# Fitting a helical minibinder to a GNAT family protein

A phenylalanine on a loop of the target, a GNAT family protein, lay against the starting 93-residue minibinder. The rest of the site combined hydrophobic helix surfaces with strands bearing charged side chains.

Target sequence: MIEGKLTRLRALRAEDAEDHLRWRNDPEVVKWSAAGDPCFGPVTAEAIGLTFDALLRLVPREAAVLTVEDRTDGRVIGMADYRDLDPYAGVATLGVTIGEPEFWGRGHGSEALGLLVDHLFGAYGLRRLELDTWSGNERAVRAFGKLGFREEGRRREAVLMGGERYDRVLFGLLRSEWEAARG

Starting binder sequence: SKERIEQLLKFIDIRIETLKRIKKLSGGARRRKAKELEKRAKELRKEVEESGELTREQAREIKRILRSLAPSSMLPMLPDFAGEIVVNEIMRQ

Predicted complex (target, then binder):
Amino acid sequence: MIEGKLTRLRALRAEDAEDHLRWRNDPEVVKWSAAGDPCFGPVTAEAIGLTFDALLRLVPREAAVLTVEDRTDGRVIGMADYRDLDPYAGVATLGVTIGEPEFWGRGHGSEALGLLVDHLFGAYGLRRLELDTWSGNERAVRAFGKLGFREEGRRREAVLMGGERYDRVLFGLLRSEWEAARG
Amino acid sequence: SKERIEQLLKFIDIRIETLKRIKKLSGGARRRKAKELEKRAKELRKEVEESGELTREQAREIKRILRSLAPSSMLPMLPDFAGEIVVNEIMRQ
């Protein structure tokens, strides 16, 4: 259990599957997290069930998926994750998704990501964290920058959304940068 | 284990359906890549189902297929990510 002012990160529970099914089949949630790729559209409840069978058994090593709750009323609002954790290189890839639109743009996603960053650097001793988004997701780009992530490159026109091309934007954050920002 | 192999086969089936959709909805290089991956996924599915085992090379190929053409920011929301978890569980045993 990792707590901030707005959010709480906790271990996944079986009942969270209903929220994941809803988010995964919500076009607005998929738009911002997957750039609206129609090939990754709706999923069946059976597929989510199979997915949760595996996720609930996951022992955190190179990956973990955590539930984001709103602290005011304990409502499940999203997920935060890390993956491809390489303990030798000291690197991991992160993600956060807020699946409830009324919680967008209010700091919940940024705080949840910041909590995960603090946990991974503080508890796991990693050297570097990575993530990416698409150039049309300006809120995410600004949020990553505010958390100290530095843009490291763009894969130009790598994302197609609604007939328009956008860039895949790559970000990194070094432990030394994280330590310096903390004082 | 036999249970984990059965779960893996179901995730491969889900991935094959996604590849068919990519092939149907895309043109050019993306369509050709999806066709290639679909063919290889079907071959691997049959091999694993018949043997009941997963070799290190098959595990590597399946993980590559599960990640190919998928947006990286969405991976944890995809059944493909859970498929990778199952591959890793099998290989640790």
């Amino acid at each position: 259990m990792i707590e901030g002012k707005l959010t709480r990160l906790r271990a996944l529970r079986a009942e969270d599957a209903e929220d994941h099914l809803r988010w995964r089949n919500d076009p607005e949630v998929v738009k911002w997290s997957a750039a609206g790729d129609p090939c990754f559209g709706p999923v069946t409840a059976e597929a989510i069930g199979l997915t949760f069978d595996a996720l609930l058994r996951l022992v955190p090593r190179e990956a973990a998926v955590l539930t984001v709750e709103d602290r005011t009323d304990g409502r499940v609002i999203g997920m935060a994750d890390y993956r491809d954790l390489d303990p030798y290189a000291g690197v991991a890839t992160l993600g956060v998704t807020i699946g409830e639109p009324e919680f967008w743009g209010r700091g919940h996603g940024s705080e949840a990501l910041g909590l995960l960053v603090d946990h991974l650097f503080g508890a796991y001793g990693l050297r570097r964290l990575e993530l990416d988004t698409w150039s049309g997701n300006e809120r995410a780009v600004r949020a990553f920058g505010k958390l100290g992530f530095r843009e490291e490159g763009r894969r130009r026109e790598a994302v197609l959304m609604g007939g328009e091309r956008y860039d895949r934007v790559l970000f990194g954050l070094l432990r030394s940068e994280w330590e310096a920002a903390r004082g | 284990s036999k249970e984990r192999i059965e779960q893996l086969l179901k995730f491969i089936d889900i991935r094959i359906e996604t590849l068919k959709r990519i092939k149907k909805l895309s043109g050019g290089a993306r369509r050709r890549k999806a066709k290639e991956l679909e063919k290889r996924a079907k071959e691997l599915r049959k091999e694993v189902e018949e043997s009941g085992e997963l070799t290190r090379e098959q595990a590597r190929e399946i993980k590559r297929i599960l990640r190919s053409l998928a947006p990286s920011s969405m991976l944890p929301m995809l059944p493909d990510f859970a498929g990778e978890i199952v591959v890793n569980e099998i290989m640790r045993q």

That phenylalanine, target F40, met the binder's helix 4 and the loop preceding it, while binder helix 1 ran alongside target A47, L50, T51 and R57. All structures here were computational predictions, and all outcomes were calculated from their interfaces, not measured. Each design was built on and compared with the baseline, the best design up to that point.

## 1. L78Y

Binder L78, in helix 4, rested against target F40. Its mutation to tyrosine was predicted to be tolerated, and the baseline stayed unchanged. The ring kept that contact and also reached target R24, suggesting that there was room for a larger residue but little to gain.

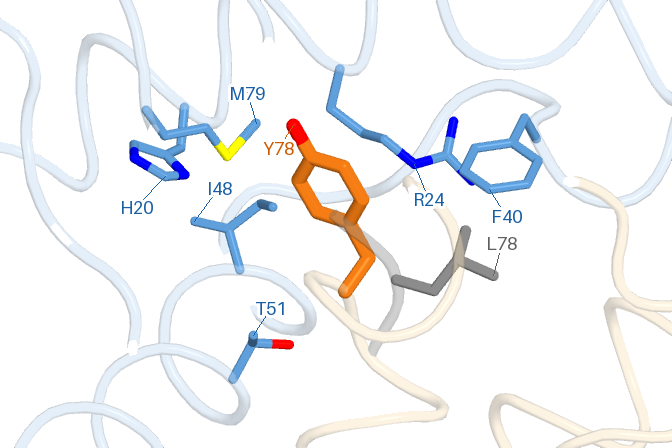
L78Y, with the old side chain in gray, the new one in orange, and target residues including R24 and F40 in blue. Throughout, dashed lines are the polar contacts of just the one model drawn; the description keeps to bonds found in a majority of the models.

## 2. F11V, M74L and R92D

In binder helix 1, F11 covered target L50 and T51. In helix 4, M74 met target A34 and F40, and R92 lay near the like-charged target R61. The calculation disfavored this combination, and it was dropped. L74 touched target S33 and A34, while V11 and D92 had no lasting partners. Lost hydrophobic contact may have outweighed any relief of repulsion.

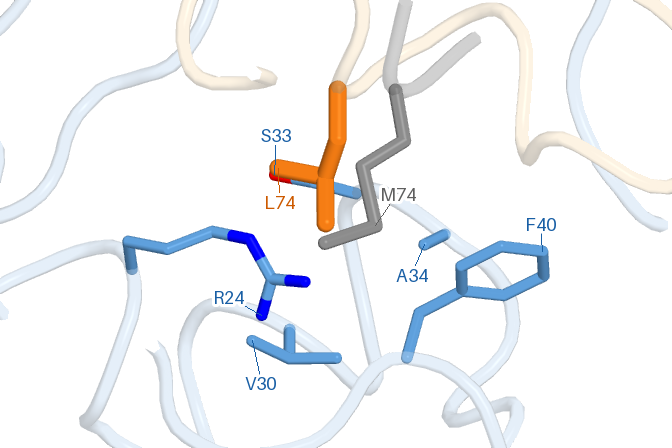
M74L beside target S33, A34 and F40.

## 3. R15Y

Binder R15, in helix 1, had no persistent contact with the target. Tyrosine here was predicted to weaken binding and was not kept. It found no partner either, but the binder shifted: its E3 formed a salt bridge with target R57 as its R4 and Q7 let go of that residue. Any effect was probably indirect.

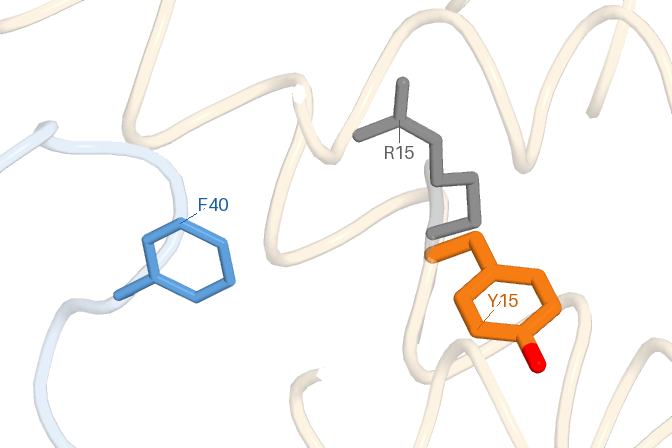
R15Y shown with target F40.

## 4. R15I

The same noncontacting arginine next became isoleucine. This design was expected to be a weaker binder, so the starting sequence remained the baseline. I15 also stayed clear of the target, and the same contacts rearranged. Similar results from such different replacements suggested that losing arginine mattered, although the contacts did not reveal why.

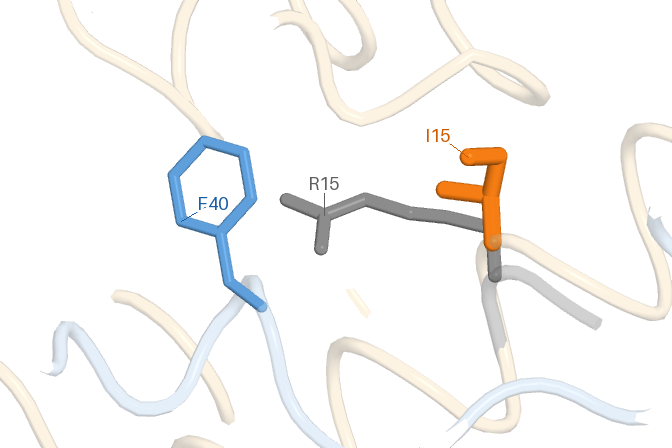
R15I shown with target F40.

## 5. P76F

Binder P76, early in helix 4, lay against target D81. Phenylalanine was predicted to strengthen binding, and this design became the baseline. The binder repositioned, placing the ring among target R24, V30, S33, A34 and F40, while binder M74 moved onto target M79, D81 and R83. The gain plausibly came from burying a broad aromatic surface, together with the rearrangement around it.

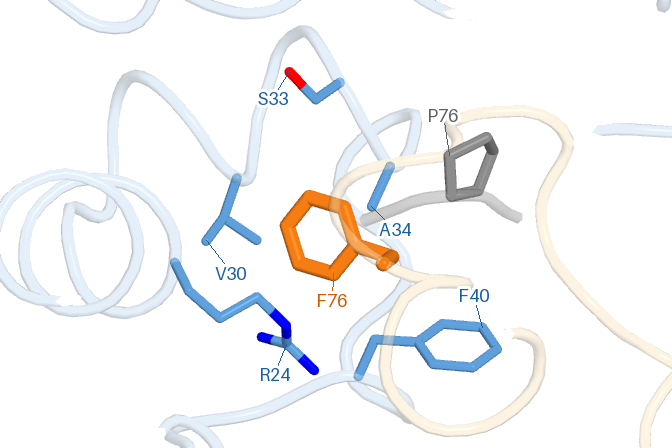
P76F among target R24, V30, S33, A34 and F40, with the old binder overlaid on the new pose.

## 6. S72K

In the binder loop before helix 4, S72 formed hydrogen bonds to target D132 and R168, plus a backbone hydrogen bond to target R83. The calculation was indifferent to lysine, which was not adopted. K72 kept only the backbone bond and approached the positive target R155, so the serine's side-chain bonds appeared dispensable.

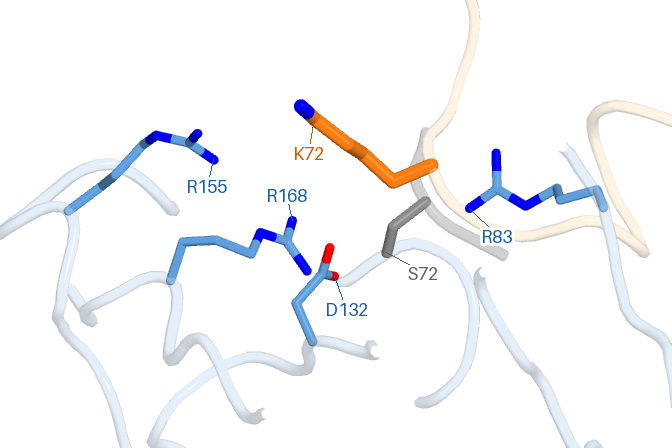
S72K near target R83, D132, R155 and R168.

## 7. R4H

Binder R4, in helix 1, leaned on target R57 despite their shared charge. Histidine left predicted binding about the same, and the baseline stood. H4 only grazed target L58, and binder Q7 lost its hydrogen bonds to target D53 and R57. Reduced repulsion and new hydrophobic contacts from helix 4 may have offset those losses.

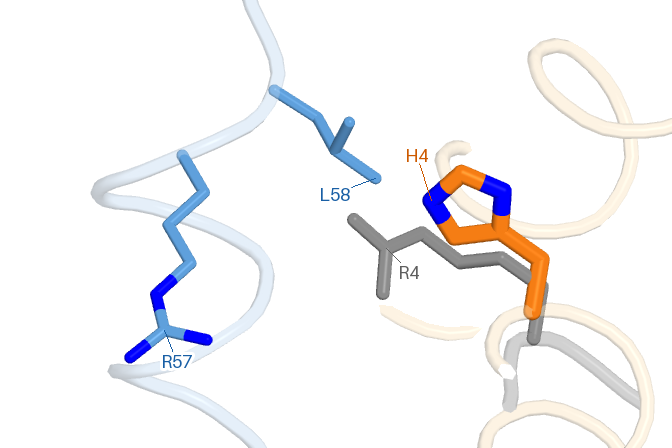
R4H beside target R57 and L58.

## 8. A82I

The methyl group of binder A82, in helix 4, sat against target T51. Isoleucine was strongly disfavored by the calculation and was discarded. It contacted target L55 instead, and binder R4 and Q7 lost their hold on target R57. A branched side chain probably could not fit where the two helices approached closely.

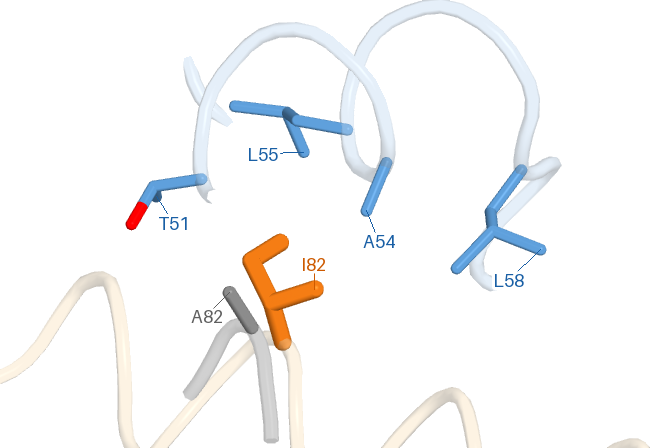
A82I facing target T51, A54, L55 and L58.

## 9. I85V

Farther along helix 4, binder I85 nestled among target A54, L55 and L58. Shortening it to valine was predicted to be neutral, and isoleucine stayed. V85 only brushed target A54 and L58, but binder A82 gained contact with target L55, perhaps compensating for the missing carbon.

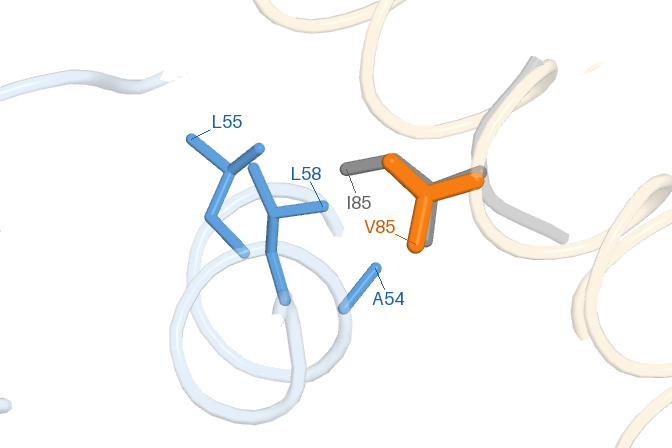
I85V beside target A54, L55 and L58.

## 10. F11W, I14K and P71S

In binder helix 1, F11 contacted target L50, T51 and A54, and I14 met target A47. The binder's loop residue P71 touched target F40. Together, the mutations were predicted to be severely damaging, and none was retained. W11 lost target A54, K14 merely skimmed target A47 and L50, and S71 still met F40. Placing a charge against a nonpolar patch was a plausible cost, though it was not tested alone.

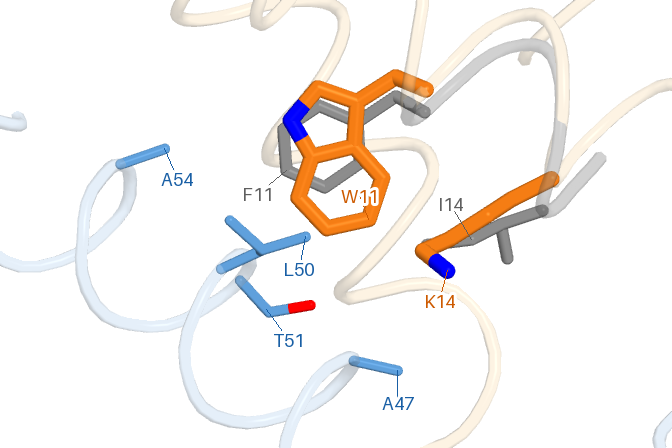
F11W and I14K alongside target A47, L50, T51 and A54.

## 11. F11V, L69F and F76T

Binder F11 lay across target L50, T51 and A54, the binder's loop residue L69 grazed target F40, and binder F76 filled the space between target R24, V30, S33, A34 and F40. Changing all three was predicted to weaken binding, so the baseline held. V11 and F69 made only faint contacts. T76 kept target A34 and F40 and formed a backbone hydrogen bond to target R24. Removing either original ring could have reduced hydrophobic burial.

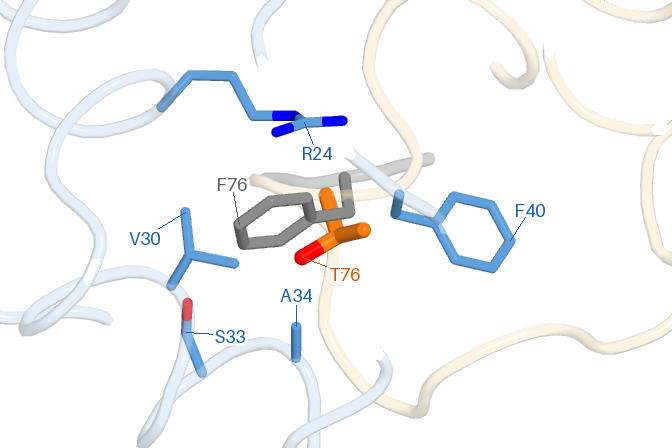
F76T among target R24, V30, S33, A34 and F40.

## 12. L25A, L75G and A82W

Binder L25, in helix 1, touched target P38 and C39. In helix 4, L75 met target W23 and M79, and A82 met target T51. This design was expected to be a much weaker binder and was set aside. In a shifted pose, A25 kept only target P38, G75 scarcely reached target R83, and W82 spread over target T51, L55, A63 and V65. Crowding by tryptophan, lost leucine contacts and glycine's poor helix propensity could each have contributed.

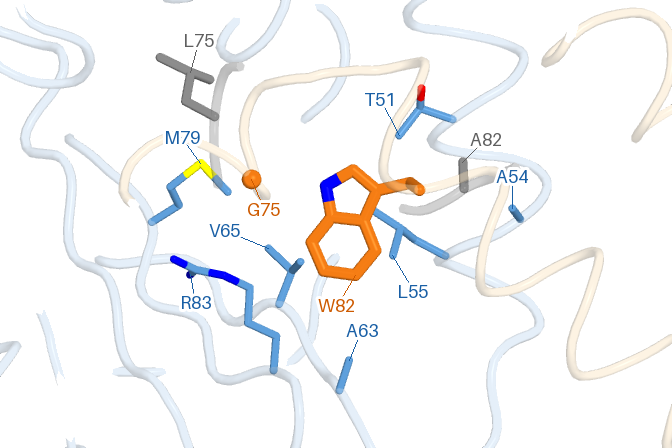
A82W and L75G with target residues including T51, L55, V65, M79 and R83.

## 13. Q7E, A41L and F76P

Binder Q7, in helix 1, formed hydrogen bonds to target D53 and R57, whereas binder A41, in helix 2, had no stable partner. Binder F76 occupied its site by target R24 and F40. The calculation rated the combination about level with the baseline, which was kept. The binder moved, E7 formed a salt bridge with target R57, L41 remained unengaged, and P76 met target V65, M79 and D81. These contacts may have compensated for the ring, which was apparently not essential in every sequence context.

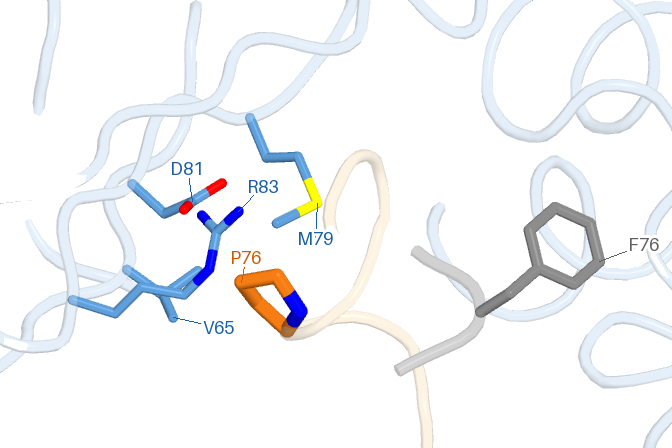
F76P near target V65, M79, D81 and R83, with the old binder overlaid on the new pose.

## 14. F11Y, I14R and I85G

Binder F11 and I14 in helix 1, with I85 in helix 4, covered the target's largely nonpolar stretch from A47 to L58. Their mutation was predicted to weaken binding greatly and was not carried forward. The pose changed, Y11 and G85 made only glancing contacts, and R14 approached the positive target R24. New polar bonds to target E46 apparently could not replace the lost hydrophobic cover.

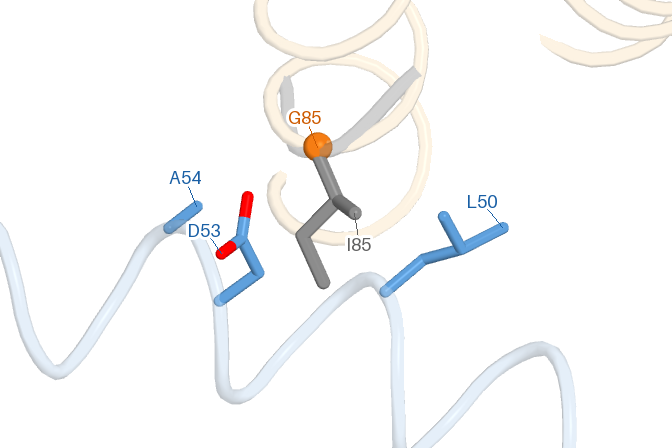
I85G beside target L50, D53 and A54, with the old binder overlaid on the new pose.

## 15. F81Y

Binder F81, in helix 4, rested on target L55, L58 and A63. Tyrosine was neither favored nor disfavored by the calculation, leaving the baseline in place. It kept the same partners, suggesting that the ring did the work and the hydroxyl added little.

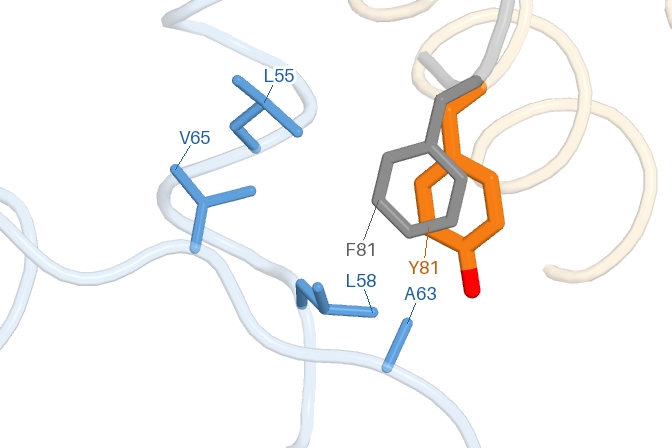
F81Y among target L55, L58, A63 and V65.

## 16. S72R, L75F and M77R

The binder's loop residue S72 bonded to target R83, D132 and R168. In helix 4, L75 contacted target W23 and M79, while M77 brushed target R83. The combination was predicted to be advantageous and became the baseline.

R72 kept the backbone bond to target R83, formed a salt bridge with target D132, and lay along target R168 despite their like charges. F75 retained the leucine's partners and added target R24, V29, S33 and T97. R77 remained marginal. Both the salt bridge and the wider aromatic contact were plausible contributors, but no design separated the mutations.

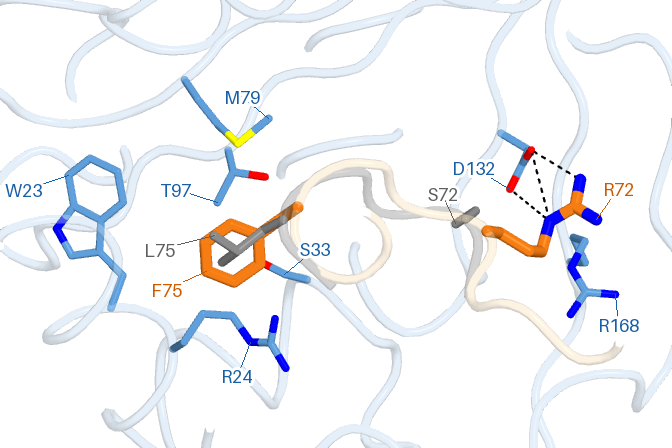
L75F and S72R with target residues including W23, R24, M79, D132 and R168.

## 17. A82I

In the new baseline, binder A82 still faced target T51 and was again changed to isoleucine. The mutation was predicted to be highly damaging, so alanine stayed. As before, I82 met target L55, and binder R4 and Q7 disengaged from target R57. The repeat on a different background supported the inference that space here was tight.

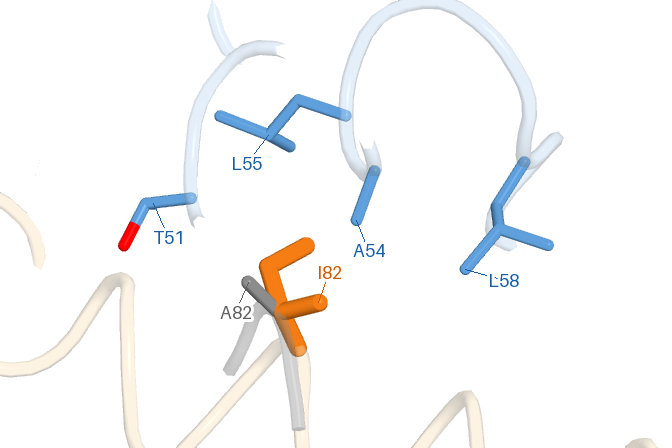
A82I beside target T51, A54, L55 and L58.

## What the predictions favored

Design 16 was the best overall, carrying S72R, L75F, P76F and M77R. It was expected to be a much stronger binder than the start, and its interface was modelled with confidence.

Final binder sequence: SKERIEQLLKFIDIRIETLKRIKKLSGGARRRKAKELEKRAKELRKEVEESGELTREQAREIKRILRSLAPRSMFFRLPDFAGEIVVNEIMRQ

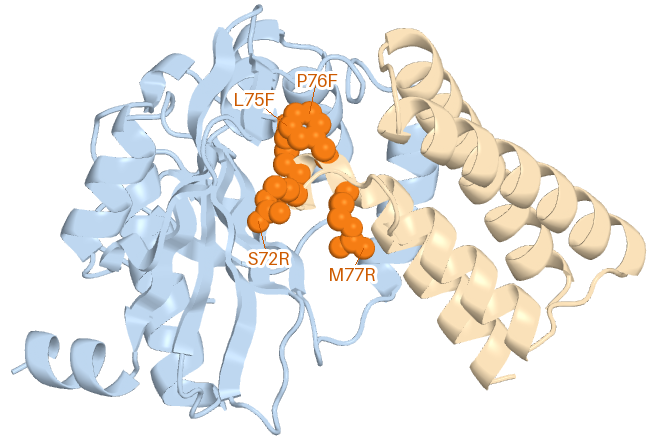
The final complex, with the target in pale blue, the binder in pale orange, and side chains that differ from the start as orange spheres.

The predictions favored aromatic side chains early in binder helix 4: F76 against target R24, V30 and F40, and F75 against target W23 and M79. Only P76F showed a benefit on its own. F75 arrived with R77 and with R72, whose positive charge paired with target D132.

Farther along that helix, the favored pattern was an aromatic ring at binder position 81, a small alanine at 82, and isoleucine or valine at 85, together covering target T51, A54, L55 and L58. In binder helix 1, F11 and I14 extended this hydrophobic cover to target A47 and L50. Every design that altered them was disfavored, although always alongside other mutations. Binder positions 4 and 78 each tolerated the replacement tried.

Above all, the calculations argued against bulk at binder position 82. They also discouraged replacing binder R15, despite its lack of a steady partner, and, less directly, shrinking or adding charge to the side chains that covered the target's nonpolar helix face.